The target is the response regulatory domain-containing protein from a Dehalococcoidia bacterium.

Target sequence: MQEQRRVLVVGRDTDDMDTVTSTLEGSGYSVTGTLHDDIAIDLAASSEFDAILMADMTQKERTELRGEVLRKQPKIKVVQAEGPESVLTLLKQALR

Starting nanobody, numbered sequentially along the chain: EVQLVESGGGLVQAGGSLRLSCVASGILIRDRPMAWYRQPPGNERDWVATIEGKLTYYADSVKGRFTVSRDNAKNTLYLQMNSLEPEDTATYYCWDYDNKIWGQGTLVTVSS

The two are predicted to dock like this:
Amino acid sequence: MQEQRRVLVVGRDTDDMDTVTSTLEGSGYSVTGTLHDDIAIDLAASSEFDAILMADMTQKERTELRGEVLRKQPKIKVVQAEGPESVLTLLKQALR
Amino acid sequence: EVQLVESGGGLVQAGGSLRLSCVASGILIRDRPMAWYRQPPGNERDWVATIEGKLTYYADSVKGRFTVSRDNAKNTLYLQMNSLEPEDTATYYCWDYDNKIWGQGTLVTVSS
Repeated sequence: MQEQRRVLVVGRDTDDMDTVTSTLEGSGYSVTGTLHDDIAIDLAASSEFDAILMADMTQKERTELRGEVLRKQPKIKVVQAEGPESVLTLLKQALR
Repeated sequence: EVQLVESGGGLVQAGGSLRLSCVASGILIRDRPMAWYRQPPGNERDWVATIEGKLTYYADSVKGRFTVSRDNAKNTLYLQMNSLEPEDTATYYCWDYDNKIWGQGTLVTVSS
């Protein structure tokens, strides 16, 4: 049974989160979004995701979250986006 | 000064239901990200459910059986647990993500 690819989106801005979620869902992805890193870590510890997409974060924040998430799911694809325009392209590349 | 106090645990037969409560003092829980965790005997503490604003999230093992909610007027977080199984036996803890505060826990024992 083929299911949608599952994407965890972690960000800081509600409007950007809404835009990214709508864009990815419109392209057939199953999206779970949170604005809180510790919630993202809990989700990664319990449910499998194909990719984590990090938006609106500093490099320090991305490095720390990446480390925690990879500890829970070593094979998860990590995508770092500068804005909503590039998220779909980067995600498709990472999930090839 | 900030305290979380869990209650509602007990002994229940498999297939039964319980509702846990976590009463907060020293803070208002409104809109705060809060969670339930559990620690089975002899095991590490595992995440169970989270509430973030209006959104709720569940560990795969409890999805469809457990519901997290809160009552802002009573400053209380709830966990409704249905269709309980022996593997749900654990001490259940309330967690405040922002203040990094645990409650003291309430024991749930599910007998077969």

All structures here are predicted, and every binding outcome is computed from them rather than measured.

Problem: The first step makes Y97->K in the binder's CDR3. How does lysine fare in place of tyrosine?

Solution: It ranks far lower than the starting design. Binder Y97 rests against target D38 and I39 and hydrogen bonds to target D42, whereas the lysine variant has no reliably predicted placement. A positive charge might seem suited to two aspartates, but a flexible chain apparently cannot replace the broad ring and its hydroxyl.

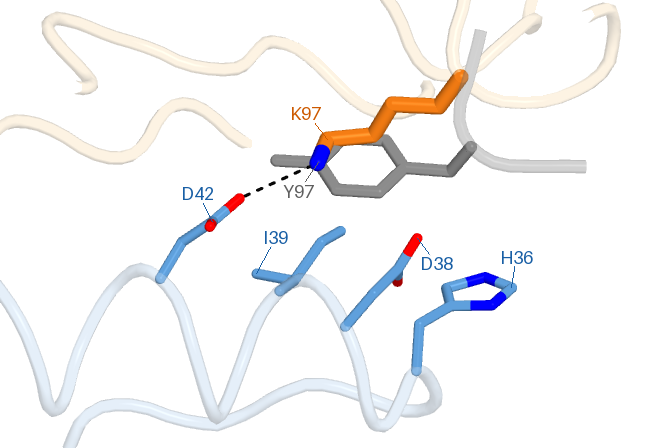
Y97->K beside target H36, D38, I39 and D42, with the old side chain gray, the new one orange and target residues blue. Here and below, any dashes link polar atoms that lie close in one sampled model; the text goes by what most predictions agree on, which may be fewer bonds.

Problem: What does a little more bulk do in CDR2, with A59->V?

Solution: The ranking is essentially unchanged. Alanine grazes target S46 and valine sits more fully against it, but the added contact brings no evident benefit. The starting design remains the parent sequence.

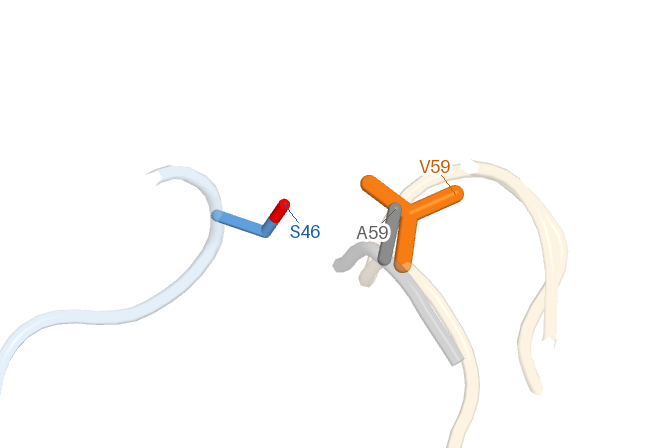
A59->V next to target S46.

Problem: Also in CDR2, Y57->L trades an aromatic ring for a branched hydrophobic side chain. What follows?

Solution: The variant is predicted to bind more weakly. Binder Y57 lies across target T32, I39 and L43 and hydrogen bonds to the backbone of target G33. With leucine, the binding arrangement becomes uncertain, suggesting that this patch needs the reach or flatness of a ring as well as hydrophobicity.

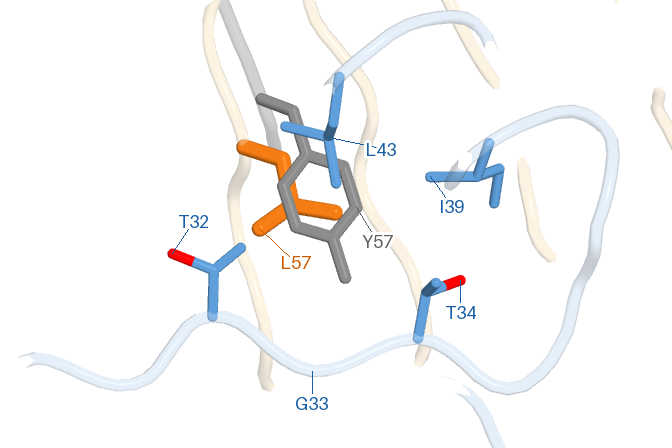
Y57->L with target T32, G33, T34, I39 and L43.

Problem: And if the change is Y57->F, which removes only the hydroxyl?

Solution: This is a predicted gain, and F57 enters the parent sequence. Phenylalanine keeps the packing against target T32, I39 and L43 while giving up the bond to G33. That bond may not repay the cost of taking the hydroxyl out of water.

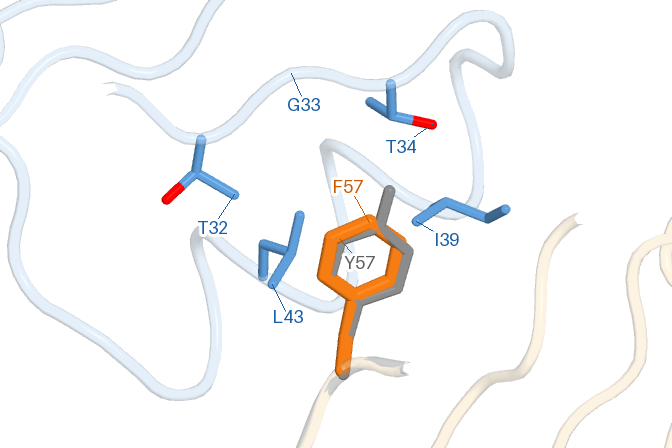
Y57->F with target T32, G33, T34, I39 and L43.

Problem: Suppose two CDR3 residues exchange identities, as Y97->K/K100->Y. Does their order matter?

Solution: The exchange is computed to be strongly unfavorable. In the parent sequence, Y97 contacts target H36, D38, I39 and D42, while binder K100 forms a salt bridge with target D38. The variant cannot be placed with confidence. Since Y97->K already gives a large predicted loss alone, this step says little about position 100.

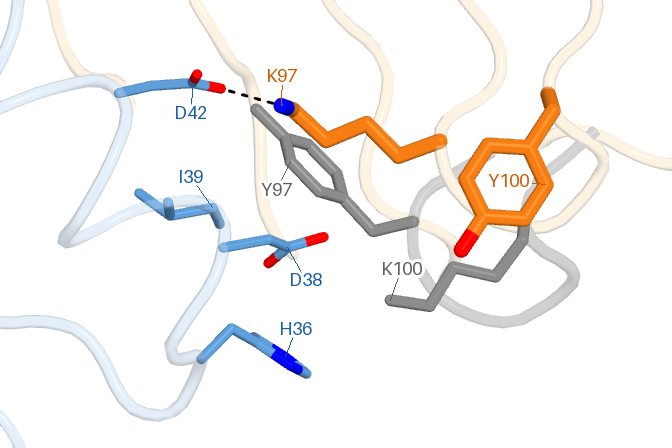
Y97->K/K100->Y near target H36, D38, I39 and D42.

Problem: In CDR2, E52->R/Y58->F reverses a charge and removes a hydroxyl. Where does the pair rank?

Solution: It ranks far lower than the parent sequence. Binder E52 hydrogen bonds to target T34 and the backbone of L35, and leans on T34 and I39; binder Y58 only brushes target S46. No dependable complex emerges for the variant. Arginine is the likelier cause, since its side chain cannot accept hydrogen bonds as glutamate does, but the two changes are not separated.

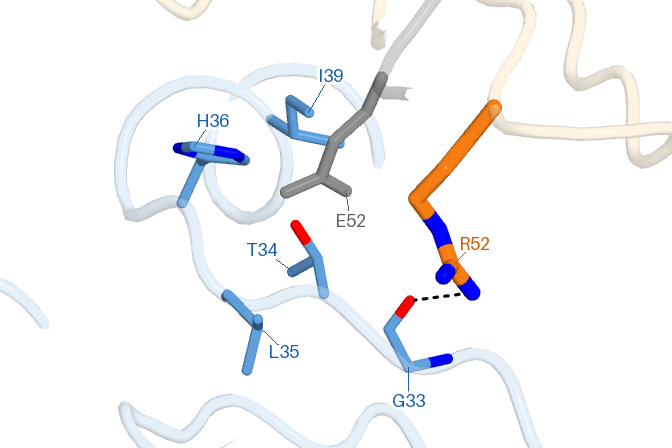
E52->R among target G33, T34, L35, H36 and I39.

Problem: How does the binder respond when neighboring CDR2 rings trade a hydroxyl, in F57->Y/Y58->F?

Solution: The result is a predicted loss. Binder Y57 regains its bond to the target G33 backbone and still covers T32, I39 and L43, while either ring at binder position 58 just skims target S46. This agrees with the earlier preference for F57, although F58 may contribute.

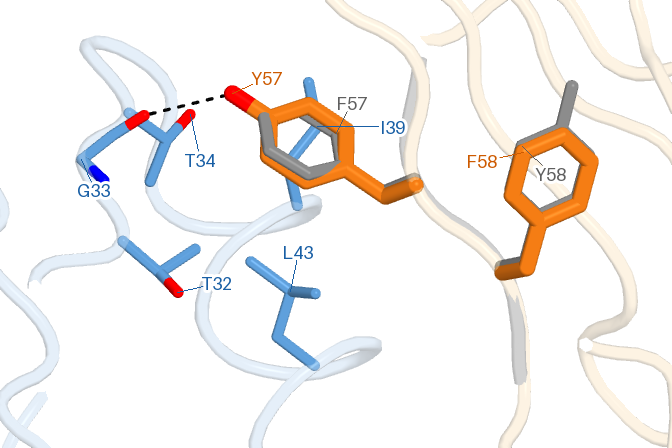
F57->Y/Y58->F with target T32, G33, T34, I39 and L43.

Problem: What comes of E52->F, which puts a hydrophobic ring in place of the CDR2 acid?

Solution: Binding is predicted to be much weaker, and the variant's position on the target is unresolved. Phenylalanine could in principle pack against target I39, but it cannot reproduce glutamate's hydrogen bonds to T34 and the L35 backbone. This site seems to need a polar partner.

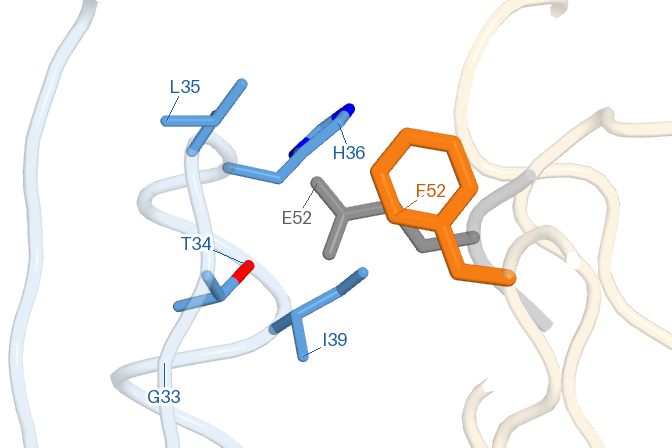
E52->F among target G33, T34, L35, H36 and I39.

Problem: E52->D keeps the charge and shortens the side chain by one carbon. What is the effect?

Solution: It is computed to be unfavorable. Aspartate still touches target I39 but makes neither hydrogen bond to T34 or L35, and binder D98 loses its bond to target H36. Charge alone appears insufficient; the carboxylate probably needs glutamate's length to reach its partners.

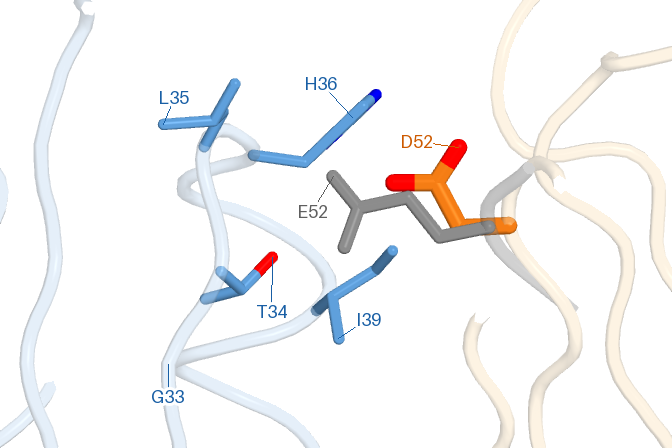
E52->D among target G33, T34, L35, H36 and I39.

Problem: Back in CDR3, how does the polar-to-hydrophobic change N99->L fare?

Solution: The variant is predicted to bind more tightly and becomes the parent sequence, now carrying F57 and L99. Neither asparagine nor leucine makes a consistent contact with the target, so the contacts do not explain the gain.

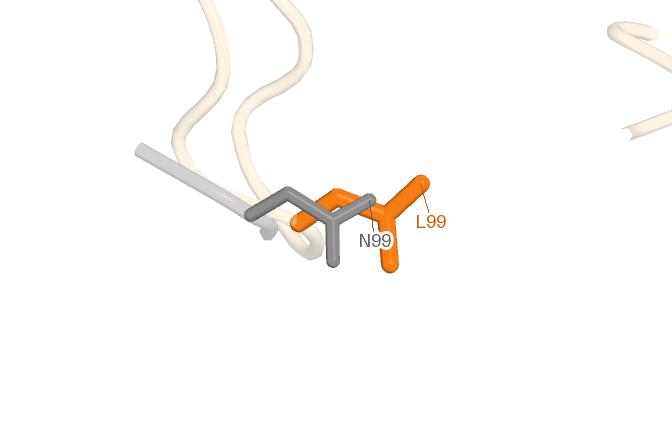
N99->L, with no target residue close enough to be drawn.

Problem: Y97->S retains a hydroxyl in CDR3 on a much smaller side chain. Which way does the ranking move?

Solution: It moves far lower, with no trustworthy placement of the binder. Serine is presumably too short to reach target D42 as tyrosine does, and it has no ring to spread over target H36, D38 and I39.

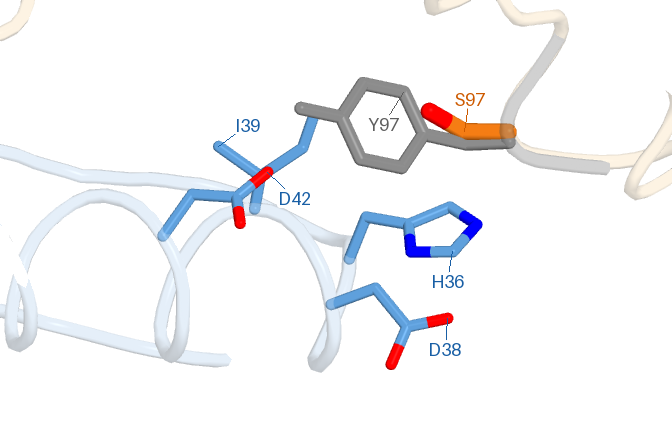
Y97->S laid onto the earlier design's pose, with target H36, D38, I39 and D42.

Problem: What happens when both CDR2 and CDR3 receive larger side chains, through E52->R/Y97->W?

Solution: A large predicted loss follows. The step replaces both the acid that bonds to target T34 and L35 and the tyrosine that bonds to target D42, and the resulting complex is uncertain. Both variants containing R52 fare poorly, so tryptophan's own effect remains unknown.

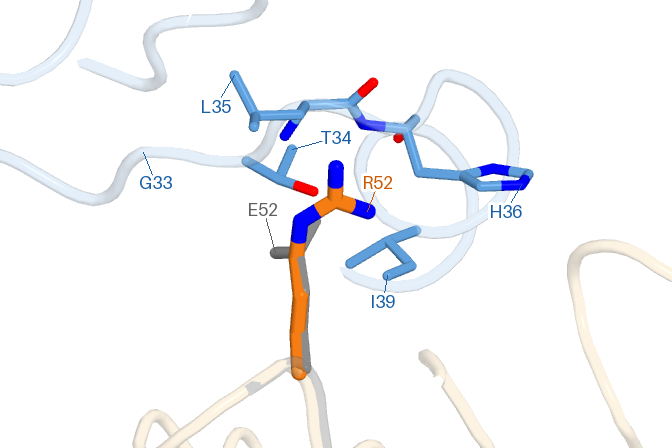
E52->R laid onto the earlier design's pose, with target G33, T34, L35, H36 and I39.

Problem: P33->S/D98->S places a serine in each of CDR1 and CDR3. How does this compare with the parent sequence?

Solution: It is computed to be highly unfavorable. Binder P33 packs against target H36, and binder D98 hydrogen bonds to the same histidine. Both serines make only glancing contact with it, and S33 also grazes target I39. Loosening this double hold on H36 plausibly explains the loss, though neither change can be blamed alone.

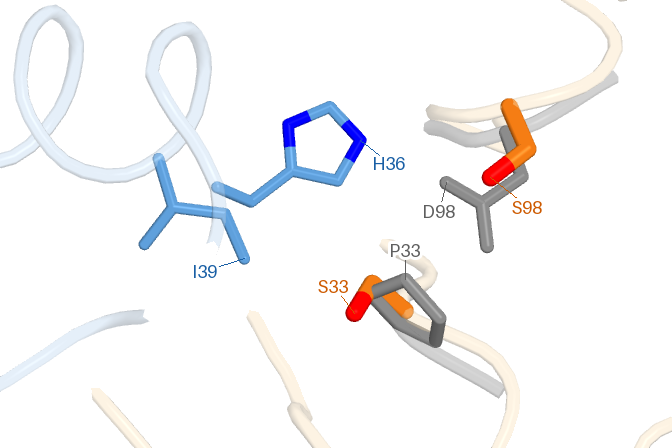
P33->S/D98->S beside target H36 and I39.

Problem: With F57 and L99 both in the binder, what does Y97->K do in CDR3?

Solution: Once again, much weaker binding is predicted. Tyrosine's contacts with target H36, D38, I39 and D42 give way to an arrangement too uncertain to interpret. The gains elsewhere do not seem to lessen the reliance on Y97.

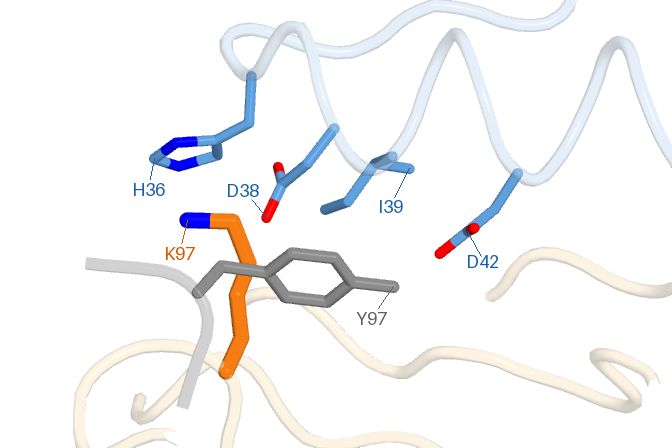
Y97->K with target H36, D38, I39 and D42.

Problem: L55->T/A59->L removes one CDR2 leucine and introduces another. What is the net result?

Solution: The pair ranks higher, and both changes join the parent sequence. Binder L55 brushes target G33, whereas T55 has no persistent target contact; binder L59, like alanine, only grazes target S46. These faint contacts do not account for the gain, and neither change can take the credit separately.

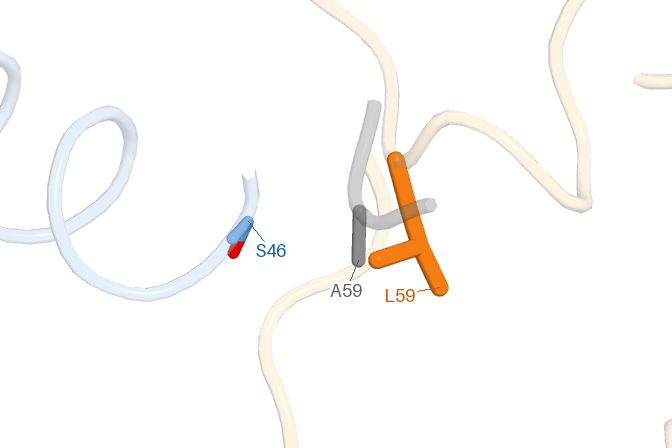
A59->L next to target S46.

Problem: How does E52->D behave in this altered CDR2?

Solution: It gives a predicted loss. Aspartate lacks the bonds to target T34 and L35 and scarcely reaches I39. The surrounding interface also shifts: binder P33 moves from target H36 to I39, binder T50 moves from target I39 to L43, binder F57 loses target I39, and binder W47 picks up target A45. Glutamate may therefore help hold the whole binder in register.

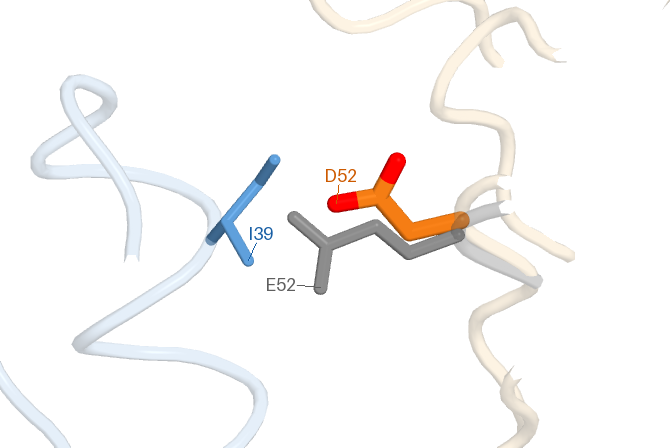
E52->D beside target I39, with the old binder laid onto the new pose.

Problem: What about an amide in place of the CDR3 tyrosine, Y97->N?

Solution: This variant ranks far lower, and its bound position cannot be established. Asparagine can donate hydrogen bonds, but it probably lacks the length and surface with which tyrosine covers target H36, D38, I39 and D42. Lysine and serine point to the same conclusion.

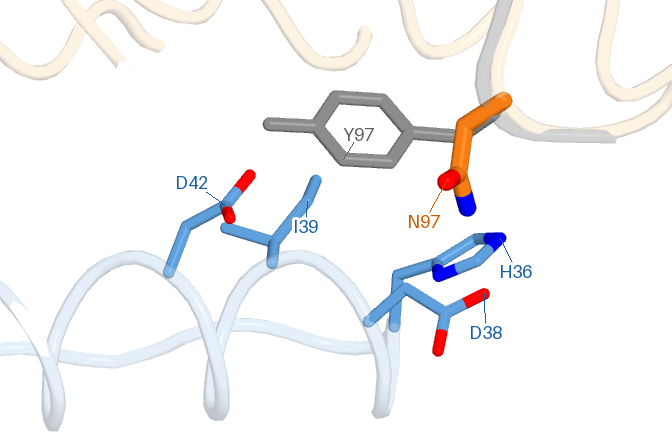
Y97->N laid onto the earlier design's pose, with target H36, D38, I39 and D42.

The best design carries L55->T/Y57->F/A59->L/N99->L. It ranks far higher than the starting nanobody, and its interface is predicted with confidence.

Final sequence: EVQLVESGGGLVQAGGSLRLSCVASGILIRDRPMAWYRQPPGNERDWVATIEGKTTFYLDSVKGRFTVSRDNAKNTLYLQMNSLEPEDTATYYCWDYDLKIWGQGTLVTVSS

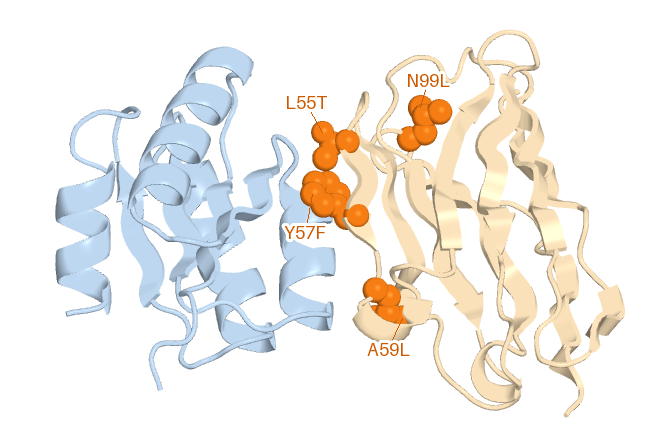
The whole final complex, with the target pale blue, the binder pale orange and the side chains that differ from the start as orange spheres.

What, then, does this target want from a binder? The predictions favor two aromatic rings around target I39, which lies on a helix. Tyrosine at binder position 97 combines broad packing with a hydrogen bond to target D42. Phenylalanine at binder position 57 spans target T32 on the strand and I39 and L43 on the helix, and does better without a hydroxyl. They also favor glutamate at binder position 52, long enough to bond to target T34 and the L35 backbone, and the binder pair P33 and D98 around target H36.

Other modelled contacts persist without being tested individually. In the binder's framework, Y37 bonds to target D42, and W47 lies against target D42, L43 and S46. Binder T50 meets target I39, and binder K100 pairs with target D38. Away from these central contacts, the predictions favor binder L99 and the combination of T55 with L59, for reasons that remain unclear.

The changes to avoid, by these predictions, are replacing either key ring with a nonaromatic side chain, shortening binder E52 or removing its carboxylate, and giving up the binder's P33 and D98 together.